Changing a nanobody's interface with an HPt domain-containing protein

The target is an HPt domain-containing protein from an unclassified Pseudoalteromonas.

Target sequence: MSKTTQNTLNTEDETSLSYWITIFGSEQDAISVANVFYDTLNADLSGLVIAAEHKDLNKCEALLHKIKGSIMVVKIDHLRIKIETCEESISNKKQINNSVFTLIQELLMLNRSVKVWLD

Starting nanobody, numbered sequentially like the target: QVQLQESGGGLVQAGGSLRLSCAASGSIQRIPLRGWYRQAPGKQRELVAAIWRRDDGDYANSVKGRFTISRDNAANTVYLQMNSLKPEDTAVYYCNVLAMDPSDDLFPYWGQGTQVTVSS

Here is the predicted structure of the unmutated complex.
């Protein structure tokens, strides 16, 4: 298996139910993971937005780390990398910047896609 | 849900100014983050400015010093003051709002866009 094949997975594939079925082995298992994933990420994103609003950098880092764990379970590597970039920006620059704004948008759109499967 | 009403676009000469407005209404507990994005023909949508409910705005490098984002939290309205406009600012500008509903769910909302055209 080549690195190119692994690196060419696009975002549309990773936000599809068929991709999650491939990862978890069955539709039933993918939906079960999706239920937990949706609720967990929804709560963590709400917390992250509030922490960022209050400039609570330690809480932002903790929530980004937790969100990264959820993303790693569903194997969405481009989002893991973006989360790590945000973690580094907060750790090194001590500020919330545009990368956090765009990450939040991408994660919300992922959760909206997942919600469609559960309805 | 949340509805967005954008206004303030149009045609302006280079060096001129415009002020965009975006009012949010509907079932809203709070709006922690608002922003303006733009998309020029043939280009990807890009962040122009964003503002937290309790903080100053943050800007794309290309507009720093010329654009100012502000909000009126009581009116659920976000503004973009655009000064010293250049032809390269020509784009459709989209309001973006992250709103928390009474169930504590966070949702992104987008306006339909307003055209800004800067002539030389």
């Amino acid at each position: 298996m080549s690195k190119t094949t692994q690196n060419t997975l696009n975002t549309e594939d990773e936000t599809s139910l068929s991709y999650w079925i491939t990862i978890f082995g069955s539709e039933q298992d993918a939906i079960s993971v999706a239920n937990v994933f949706y609720d967990t990420l929804n709560a963590d994103l709400s917390g992250l937005v509030i922490a960022a609003e209050h400039k609570d950098l330690n809480k932002c880092e903790a929530l980004l780390h937790k969100i990264k764990g959820s993303i790693m379970v569903v194997k969405i590597d481009h989002l893991r990398i973006k989360i790590e970039t945000c973690e580094e920006s907060i750790s090194n620059k001590k500020q919330i910047n545009n990368s956090v704004f765009t990450l939040i948008q991408e994660l919300l759109m992922l959760n909206r896609s997942v919600k469609v499967w559960l309805d | 849900q949340v509805q967005l009403q954008e206004s303030g676009g149009g045609l302006v000469q280079a060096g001129g100014s415009l002020r965009l407005s975006c009012a949010a209404s509907g079932s809203i507990q709070r709006i922690p983050l608002r922003g303006w994005y733009r998309q020029a023909p043939g280009k990807q949508r890009e962040l122009v400015a964003a503002i937290w409910r309790r903080d100053d705005g943050d800007y794309a490098n290309s507009v720093k010093g010329r654009f100012t984002i502000s909000r009126d939290n009581a009116a659920n309205t976000v503004y973009l003051q655009m000064n010293s406009l250049k032809p390269e600012d020509t784009a459709v500008y989209y309001c973006n709002v992250l709103a928390m509903d009474p169930s504590d769910d966070l949702f992104p909302y987008w306006g339909q866009g307003t055209q800004v055209t800067v002539s030389s």

All structures and binding effects described here are computed predictions, not measurements.

The first trial puts methionine in place of Asn96 and arginine in place of Leu106, both in the binder's CDR3 loop. The pair seems, by prediction, to hurt binding greatly. Originally, Asn96 hydrogen-bonds to the target's Gln105, and Leu106 rests against its Val49 and Leu108. The variant has no reliable bound structure. Removing a polar bond and bringing charge to a hydrophobic patch could each be responsible.

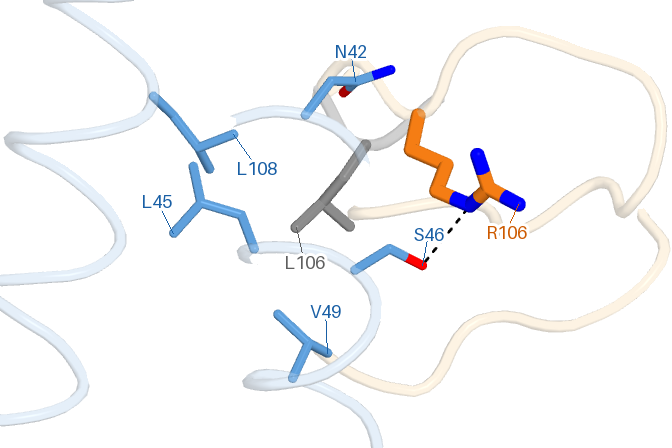
Arginine replaces Leu106 near the target's Leu45, Val49 and Leu108, with the old side chain gray, the new one orange and target residues blue. Only one of the repeated predictions is pictured each time, with dashes for its possible hydrogen bonds; the description keeps to bonds found in a majority of the models.

The second trial places lysine at Arg54 in CDR2, with asparagine at Leu106 and leucine at Phe107 in CDR3. This mutant is expected to bind far less avidly than the current lead. Arg54 normally forms a salt bridge with the target's Glu53 and touches its His54, while Phe107 has no lasting contact. Again the model cannot place the binder confidently. Losing Leu106 is common to both trials, although neither isolates it.

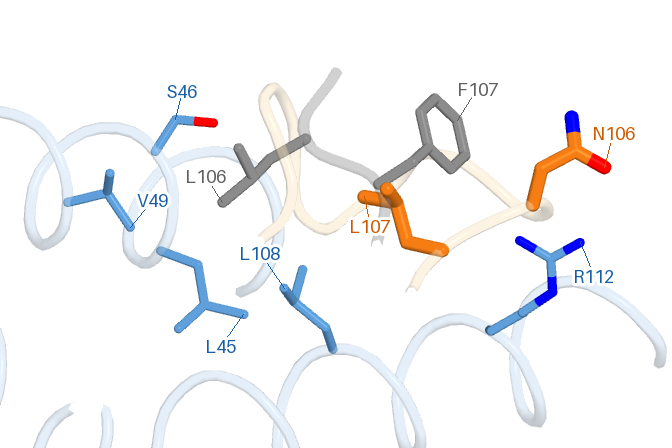
Asparagine at 106 and leucine at 107, overlaid on the earlier pose, are shown with the target's Val49, Leu108 and Arg112.

Next comes proline in place of Arg30 in CDR1. The predicted hold on the target is looser. Arginine's salt bridge to the target's Glu53 disappears, and proline makes no persistent contact. In CDR3, Asp104 loses its backbone hydrogen bond to the target's Ser46, while new contacts form with the target's Tyr38 and Arg112. Both the missing bridge and proline's rigid backbone may contribute.

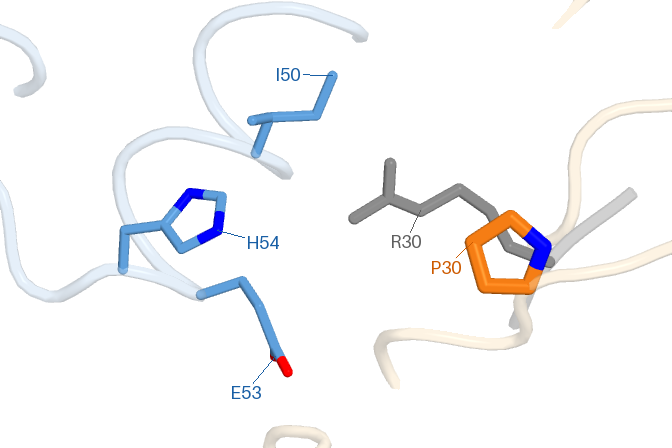
Proline replaces Arg30 near the target's Ile50, Glu53 and His54.

Serine in place of the binder's Pro108, in CDR3, favors binding in the prediction. Proline lies against the target's Leu108, whereas serine hydrogen-bonds to the target's Gln105. A small hydroxyl group suits that neighboring amide, and the bond apparently outweighs the packing given up, including that of the binder's Leu98 against the target's Leu108. Ser108 is carried forward.

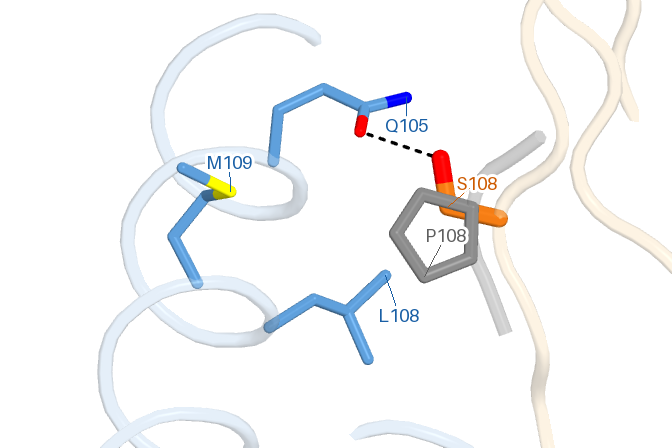
Serine replaces the binder's Pro108 beside the target's Gln105, Leu108 and Met109.

The fifth trial combines phenylalanine in place of Trp52 with methionine in place of Tyr59, both in CDR2. The result is a predicted improvement on the current lead. The smaller ring keeps tryptophan's contacts with the target's Ala52, Glu53 and Phe101, but the backbone hydrogen bond from position 59 to the target's Asn98 lapses. Elsewhere, Leu106 gains a backbone hydrogen bond to the target's Asn42 and packs against its Ser46, while several other contacts go. The binder may simply seat better, and neither change can be credited alone. Both are kept.

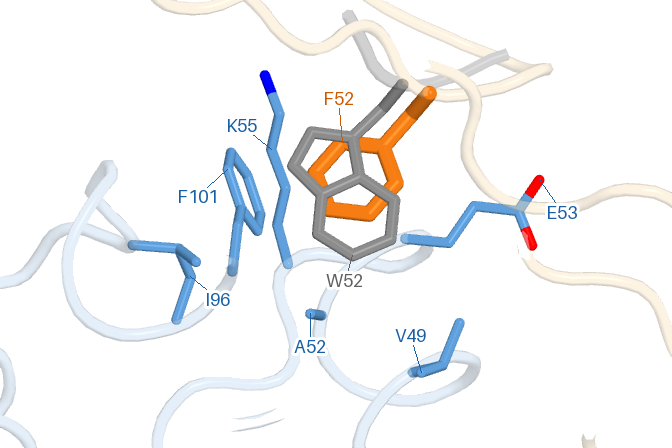
Phenylalanine replaces Trp52 among the target's Ala52, Glu53 and Phe101.

Threonine in place of Leu98, together with leucine in place of Ser108, seems in the model to hurt binding badly. In the current lead, Leu98 of CDR3 lightly brushes the target's Val49, Ile104, Gln105 and Leu108; threonine grazes only the last. Leucine at 108 cannot repeat serine's hydrogen bond to the target's Gln105, and Asn96 loses its bond there too. Leu106 also leaves the target's Asn42 and Val49. Stripping Gln105 of two polar partners probably accounts for part of the cost.

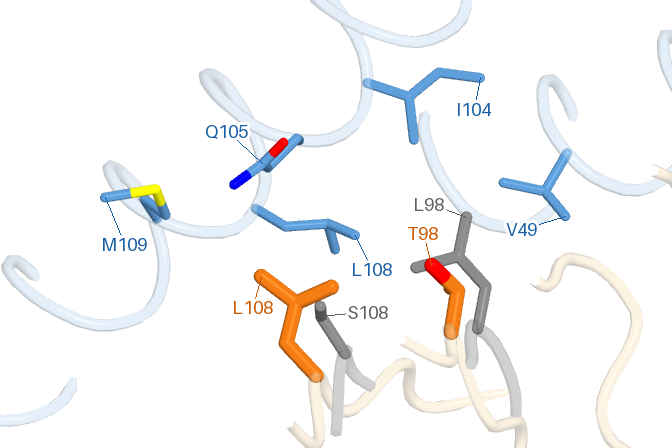
Threonine at 98 and leucine at 108 are shown with the target's Ile104, Gln105 and Leu108.

With tyrosine alone in place of Leu98, the mutant is expected to bind much less avidly than the current lead. The ring packs more fully against the target's Ile104, Gln105 and Leu108. However, Asn96 loses its hydrogen bond to the target's Gln105, and Leu106 comes away from its Val49. The added bulk seems to displace more useful neighbors, so a light contact need not signal room to fill.

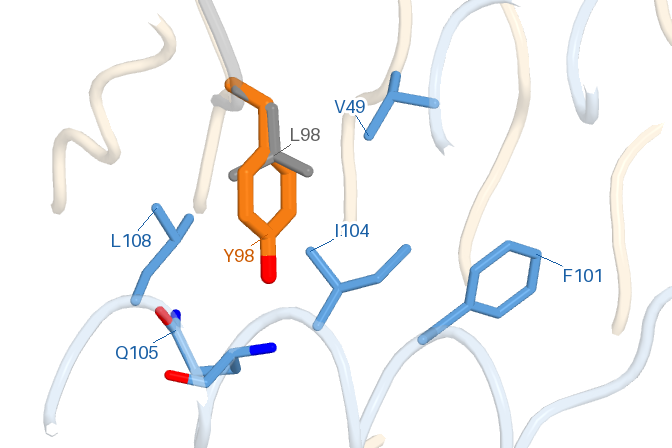
Tyrosine replaces Leu98 against the target's Ile104, Gln105 and Leu108.

The eighth trial puts threonine in place of Leu106. The modelled hold is far looser. Leucine covers the target's Leu45, Ser46, Val49 and Leu108, with backbone hydrogen bonds to its Asn42 and Ser46. Threonine retains only a hydrogen bond to Ser46 and packing against Leu108. Despite new contacts from the binder's Leu98 and Asp105, this helical surface appears to need leucine's nonpolar reach.

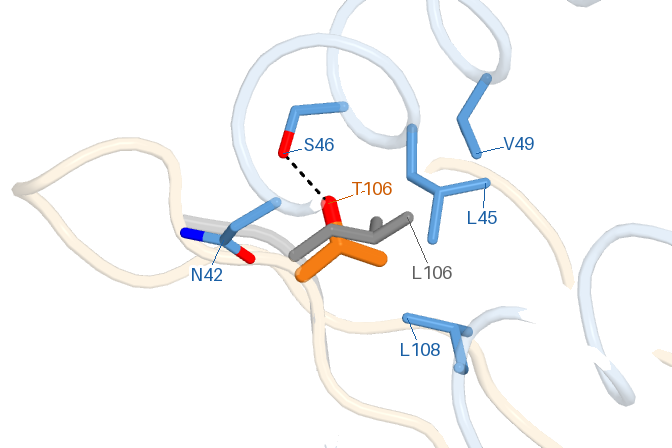
Threonine replaces Leu106 near the target's Leu45, Ser46, Val49 and Leu108.

Three changes follow: glutamate in place of Asp55 in CDR2, and glutamine for Leu98 and serine for Asp105 in CDR3. Together they are predicted to disfavor binding strongly. Although glutamate keeps the charge, it fails to keep aspartate's salt bridge to Lys55 in a target loop. Glutamine brings a polar group against the target's Leu108, and serine, like Asp105, only skims its Asn42 and Ser46. The first two changes are the likelier causes.

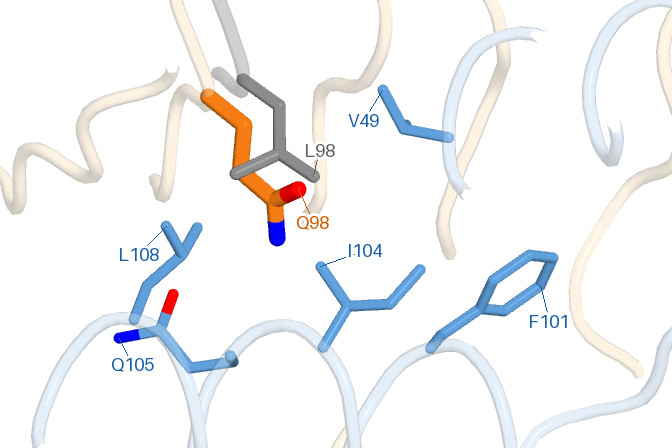
Glutamine replaces Leu98 near the target's Val49, Ile104 and Leu108.

The tenth trial introduces glutamate in place of Leu33 in CDR1, glutamine in place of Asp55, and tyrosine in place of Asp104. The prediction is a large regression from the current lead. Position 33 still lies against the target's Phe101, but now offers a carboxylate to a hydrophobic ring. Glutamine trades the salt bridge with the target's Lys55 for packing there and a hydrogen bond to the backbone of its Ala52. Tyrosine preserves the backbone bond to the target's Ser46. The misplaced charge and the lost bridge are both plausible costs.

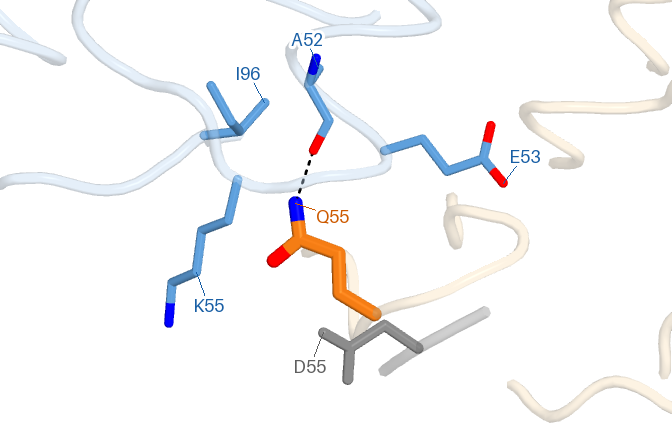
Glutamine replaces Asp55 beside the target's Ala52 and Lys55.

Histidine in place of Leu106 seems, by prediction, to hurt binding severely. Where leucine spans the target's Leu45, Val49 and Leu108, the flat, polar ring yields no dependable bound arrangement. As with threonine, this is a single change, which strengthens the inference that the patch needs an aliphatic partner.

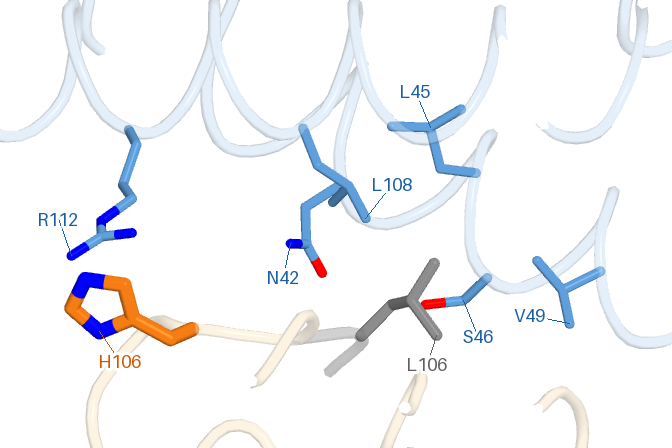
Histidine at 106, overlaid on the earlier pose, is shown with the target's Leu45, Val49 and Leu108.

The next trial places isoleucine at Ala50 and threonine at Gly57 in CDR2, with asparagine at Asp105. This mutant is expected to bind more avidly than the current lead. Isoleucine, like alanine, meets the target's Phe101, but offers it more nonpolar surface. Position 57 stays without a regular contact, and asparagine merely grazes the target's Asn42. The binder's Met100 gains contact with the target's Val49, while its Leu47 and Arg54 lose packing. Better coverage of Phe101 is a reasonable explanation, though untested alone. All three changes are carried forward.

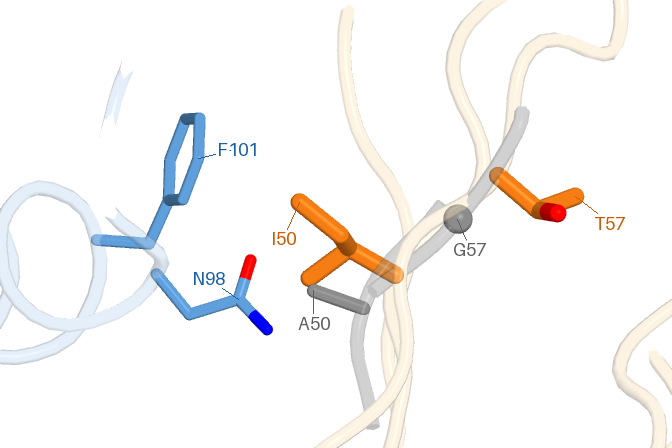
Isoleucine at 50 and threonine at 57 are shown with the target's Asn98 and Phe101.

Lysine in place of Arg53 in CDR2 then accompanies asparagine for Met100 and arginine for Ser103 in CDR3. The predicted hold is much looser. Lysine hardly reaches the target's Glu53, with which arginine forms a salt bridge. Methionine lies across the target's Ser46, Val49 and Ile50, whereas the shorter, polar asparagine only brushes Ser46. Position 103 has no stable contact either way. Losses at both 53 and 100 may contribute, along with Asp104's lapsed backbone bond to the target's Ser46.

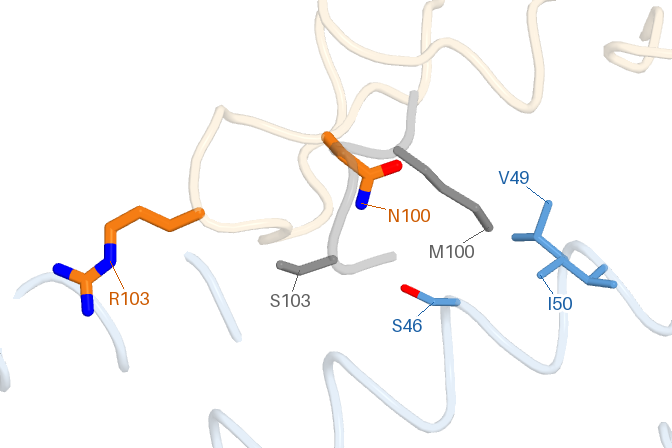
Asparagine at 100 and arginine at 103 are shown with the target's Ser46, Val49 and Ile50.

Leucine in place of Arg30 has an essentially neutral predicted influence on binding. In the current lead, this arginine no longer bridges to the target's Glu53 and only skims its Ile50, so leucine's lack of contact sacrifices little. The earlier cost of proline may therefore reflect that design's pose or proline's own rigidity. Arg30 stays.

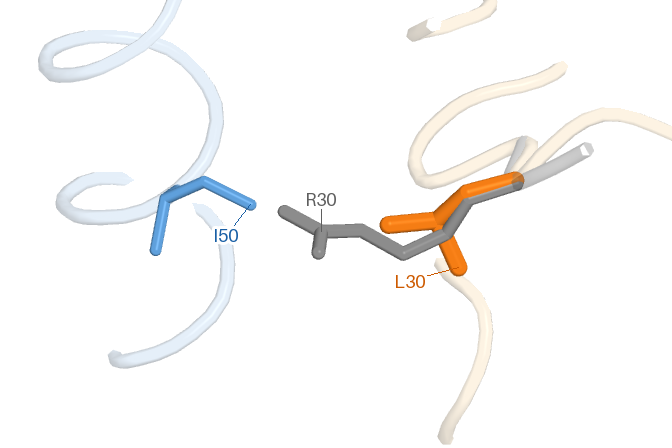
Leucine replaces Arg30 near the target's Ile50.

Arginine in place of Pro32, in CDR1, is predicted to be about level with the current lead. Proline packs against the target's Val49, while arginine contacts its Ile50 and forms a salt bridge with its Glu53. The binder's Met100 also slips off Val49. The new charge pair perhaps just offsets the lost hydrophobic cover, and Pro32 is retained.

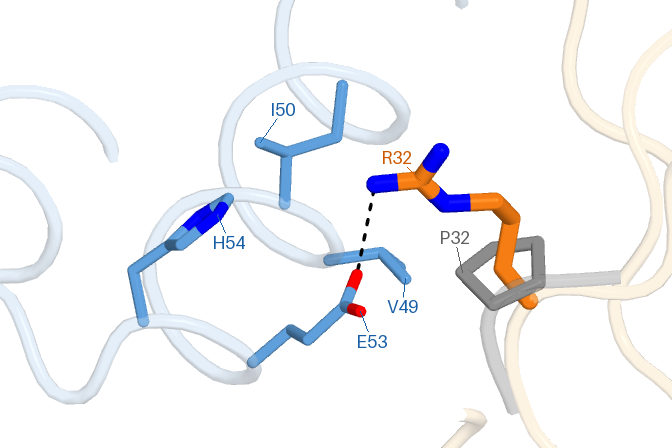
Arginine replaces Pro32 near the target's Val49, Ile50 and Glu53.

Isoleucine in place of Met59 seems, in the model, to matter little for binding. In the current lead, position 59 again makes a backbone hydrogen bond to the target's Asn98, and isoleucine preserves it. Such a bond presumably depends little on the side chain. Met59 remains.

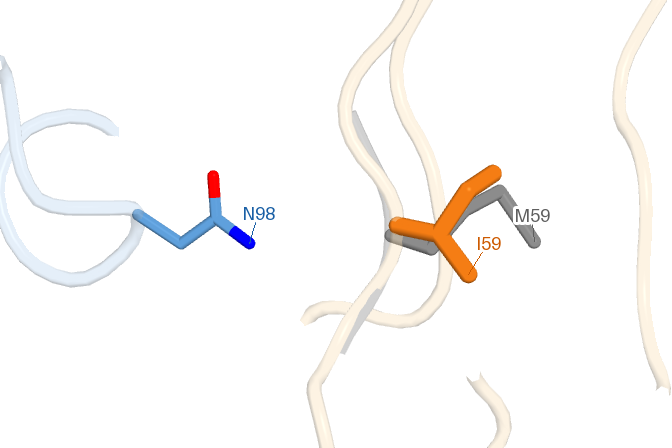
Isoleucine replaces Met59 beside the target's Asn98.

With serine in place of Arg54, the mutant is expected to bind about as well as the current lead. By now this arginine makes only glancing contact with the target's His54, and serine makes no consistent contact. There is apparently little to lose, and the change is not adopted.

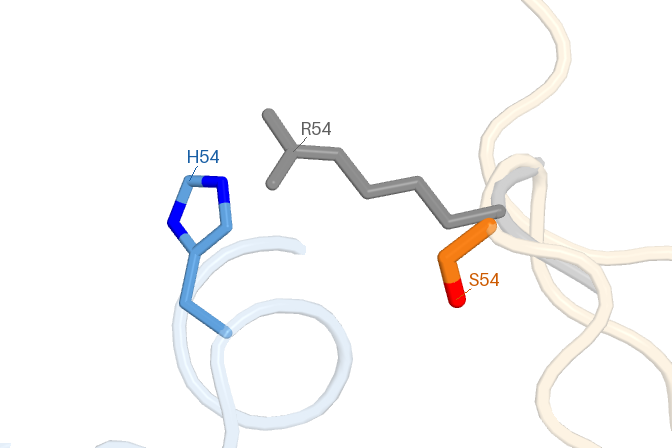
Serine replaces Arg54 near the target's His54.

The eighteenth trial puts lysine in place of Arg53, glutamate in place of Asp58 in CDR2, and valine in place of Leu98. The modelled hold is far looser. Lysine again gives up the salt bridge to the target's Glu53. Glutamate exchanges aspartate's hydrogen bond and packing with the target's Asn98 for a salt bridge to its Lys55. Valine packs against the target's Leu108, but the binder's Met100 and Leu106 both leave the target's Val49. Uncovering that valine and losing the Glu53 bridge could each be costly.

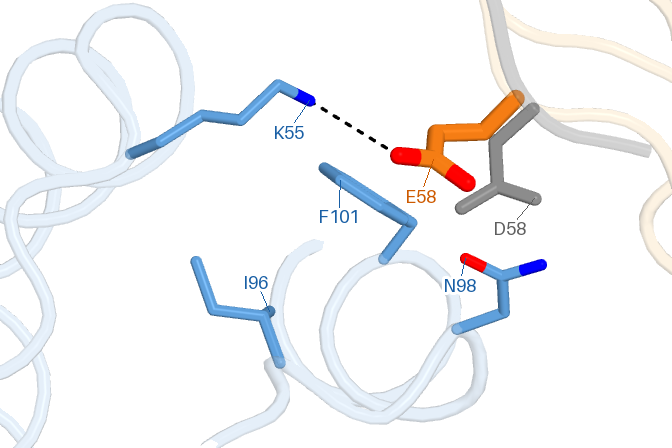
Glutamate replaces Asp58 among the target's Lys55, Ile96, Asn98 and Phe101.

Glutamate alone in place of Asp58 has a roughly neutral predicted influence on binding. The longer side chain again leaves the target's Asn98 for its Lys55, apparently an even exchange. This points to Lys53, Val98 or the combination as the source of the preceding loss. Asp58 is kept.

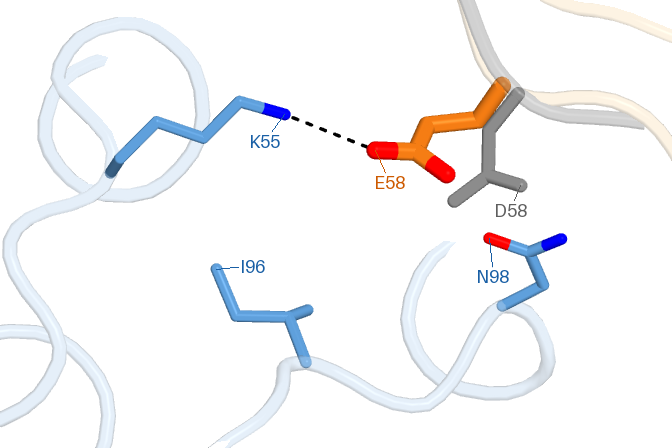
Glutamate replaces Asp58 near the target's Lys55, Ile96 and Asn98.

The best design overall comes from the twelfth trial and carries Ile50, Phe52, Thr57, Met59, Asn105 and Ser108. It is predicted to bind far better than the starting nanobody, with a confidently modelled interface.

Final sequence: QVQLQESGGGLVQAGGSLRLSCAASGSIQRIPLRGWYRQAPGKQRELVAIIFRRDDTDMANSVKGRFTISRDNAANTVYLQMNSLKPEDTAVYYCNVLAMDPSDNLFSYWGQGTQVTVSS

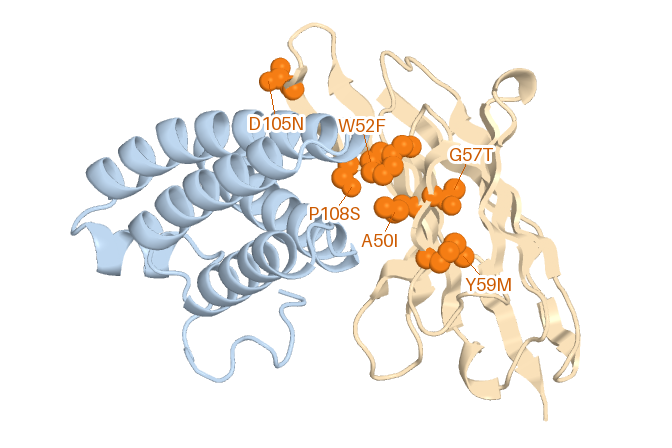
The final complex shows the target in pale blue and the binder in pale orange, with side chains that differ from the start as orange spheres.

For this target, the predictions favor nonpolar cover of two helical patches. The target's Leu45, Val49, Ile50 and Leu108 are served by the binder's Leu106, Met100 and Pro32, with leucine at 106 the best-supported requirement. The target's Phe101 is met by the binder's Leu33, Ile50 and Phe52. Around these patches, the target's Gln105 takes hydrogen bonds from the binder's Asn96, Ser108 and framework Tyr37, and the target's Glu53 pairs with the binder's Arg53.

The predictions argue against polar or charged residues at binder position 106, a bulky ring at 98 and proline at 30. Every variant that alters the binder's Leu33, Arg53, Asp55 or Met100 also fares poorly, although none of those changes is tested alone. Binder positions 30, 32, 54, 58 and 59 each accept at least one alternative with little predicted effect. Above all, the predictions favor changes that leave the target's Val49 covered and its Gln105 hydrogen-bonded.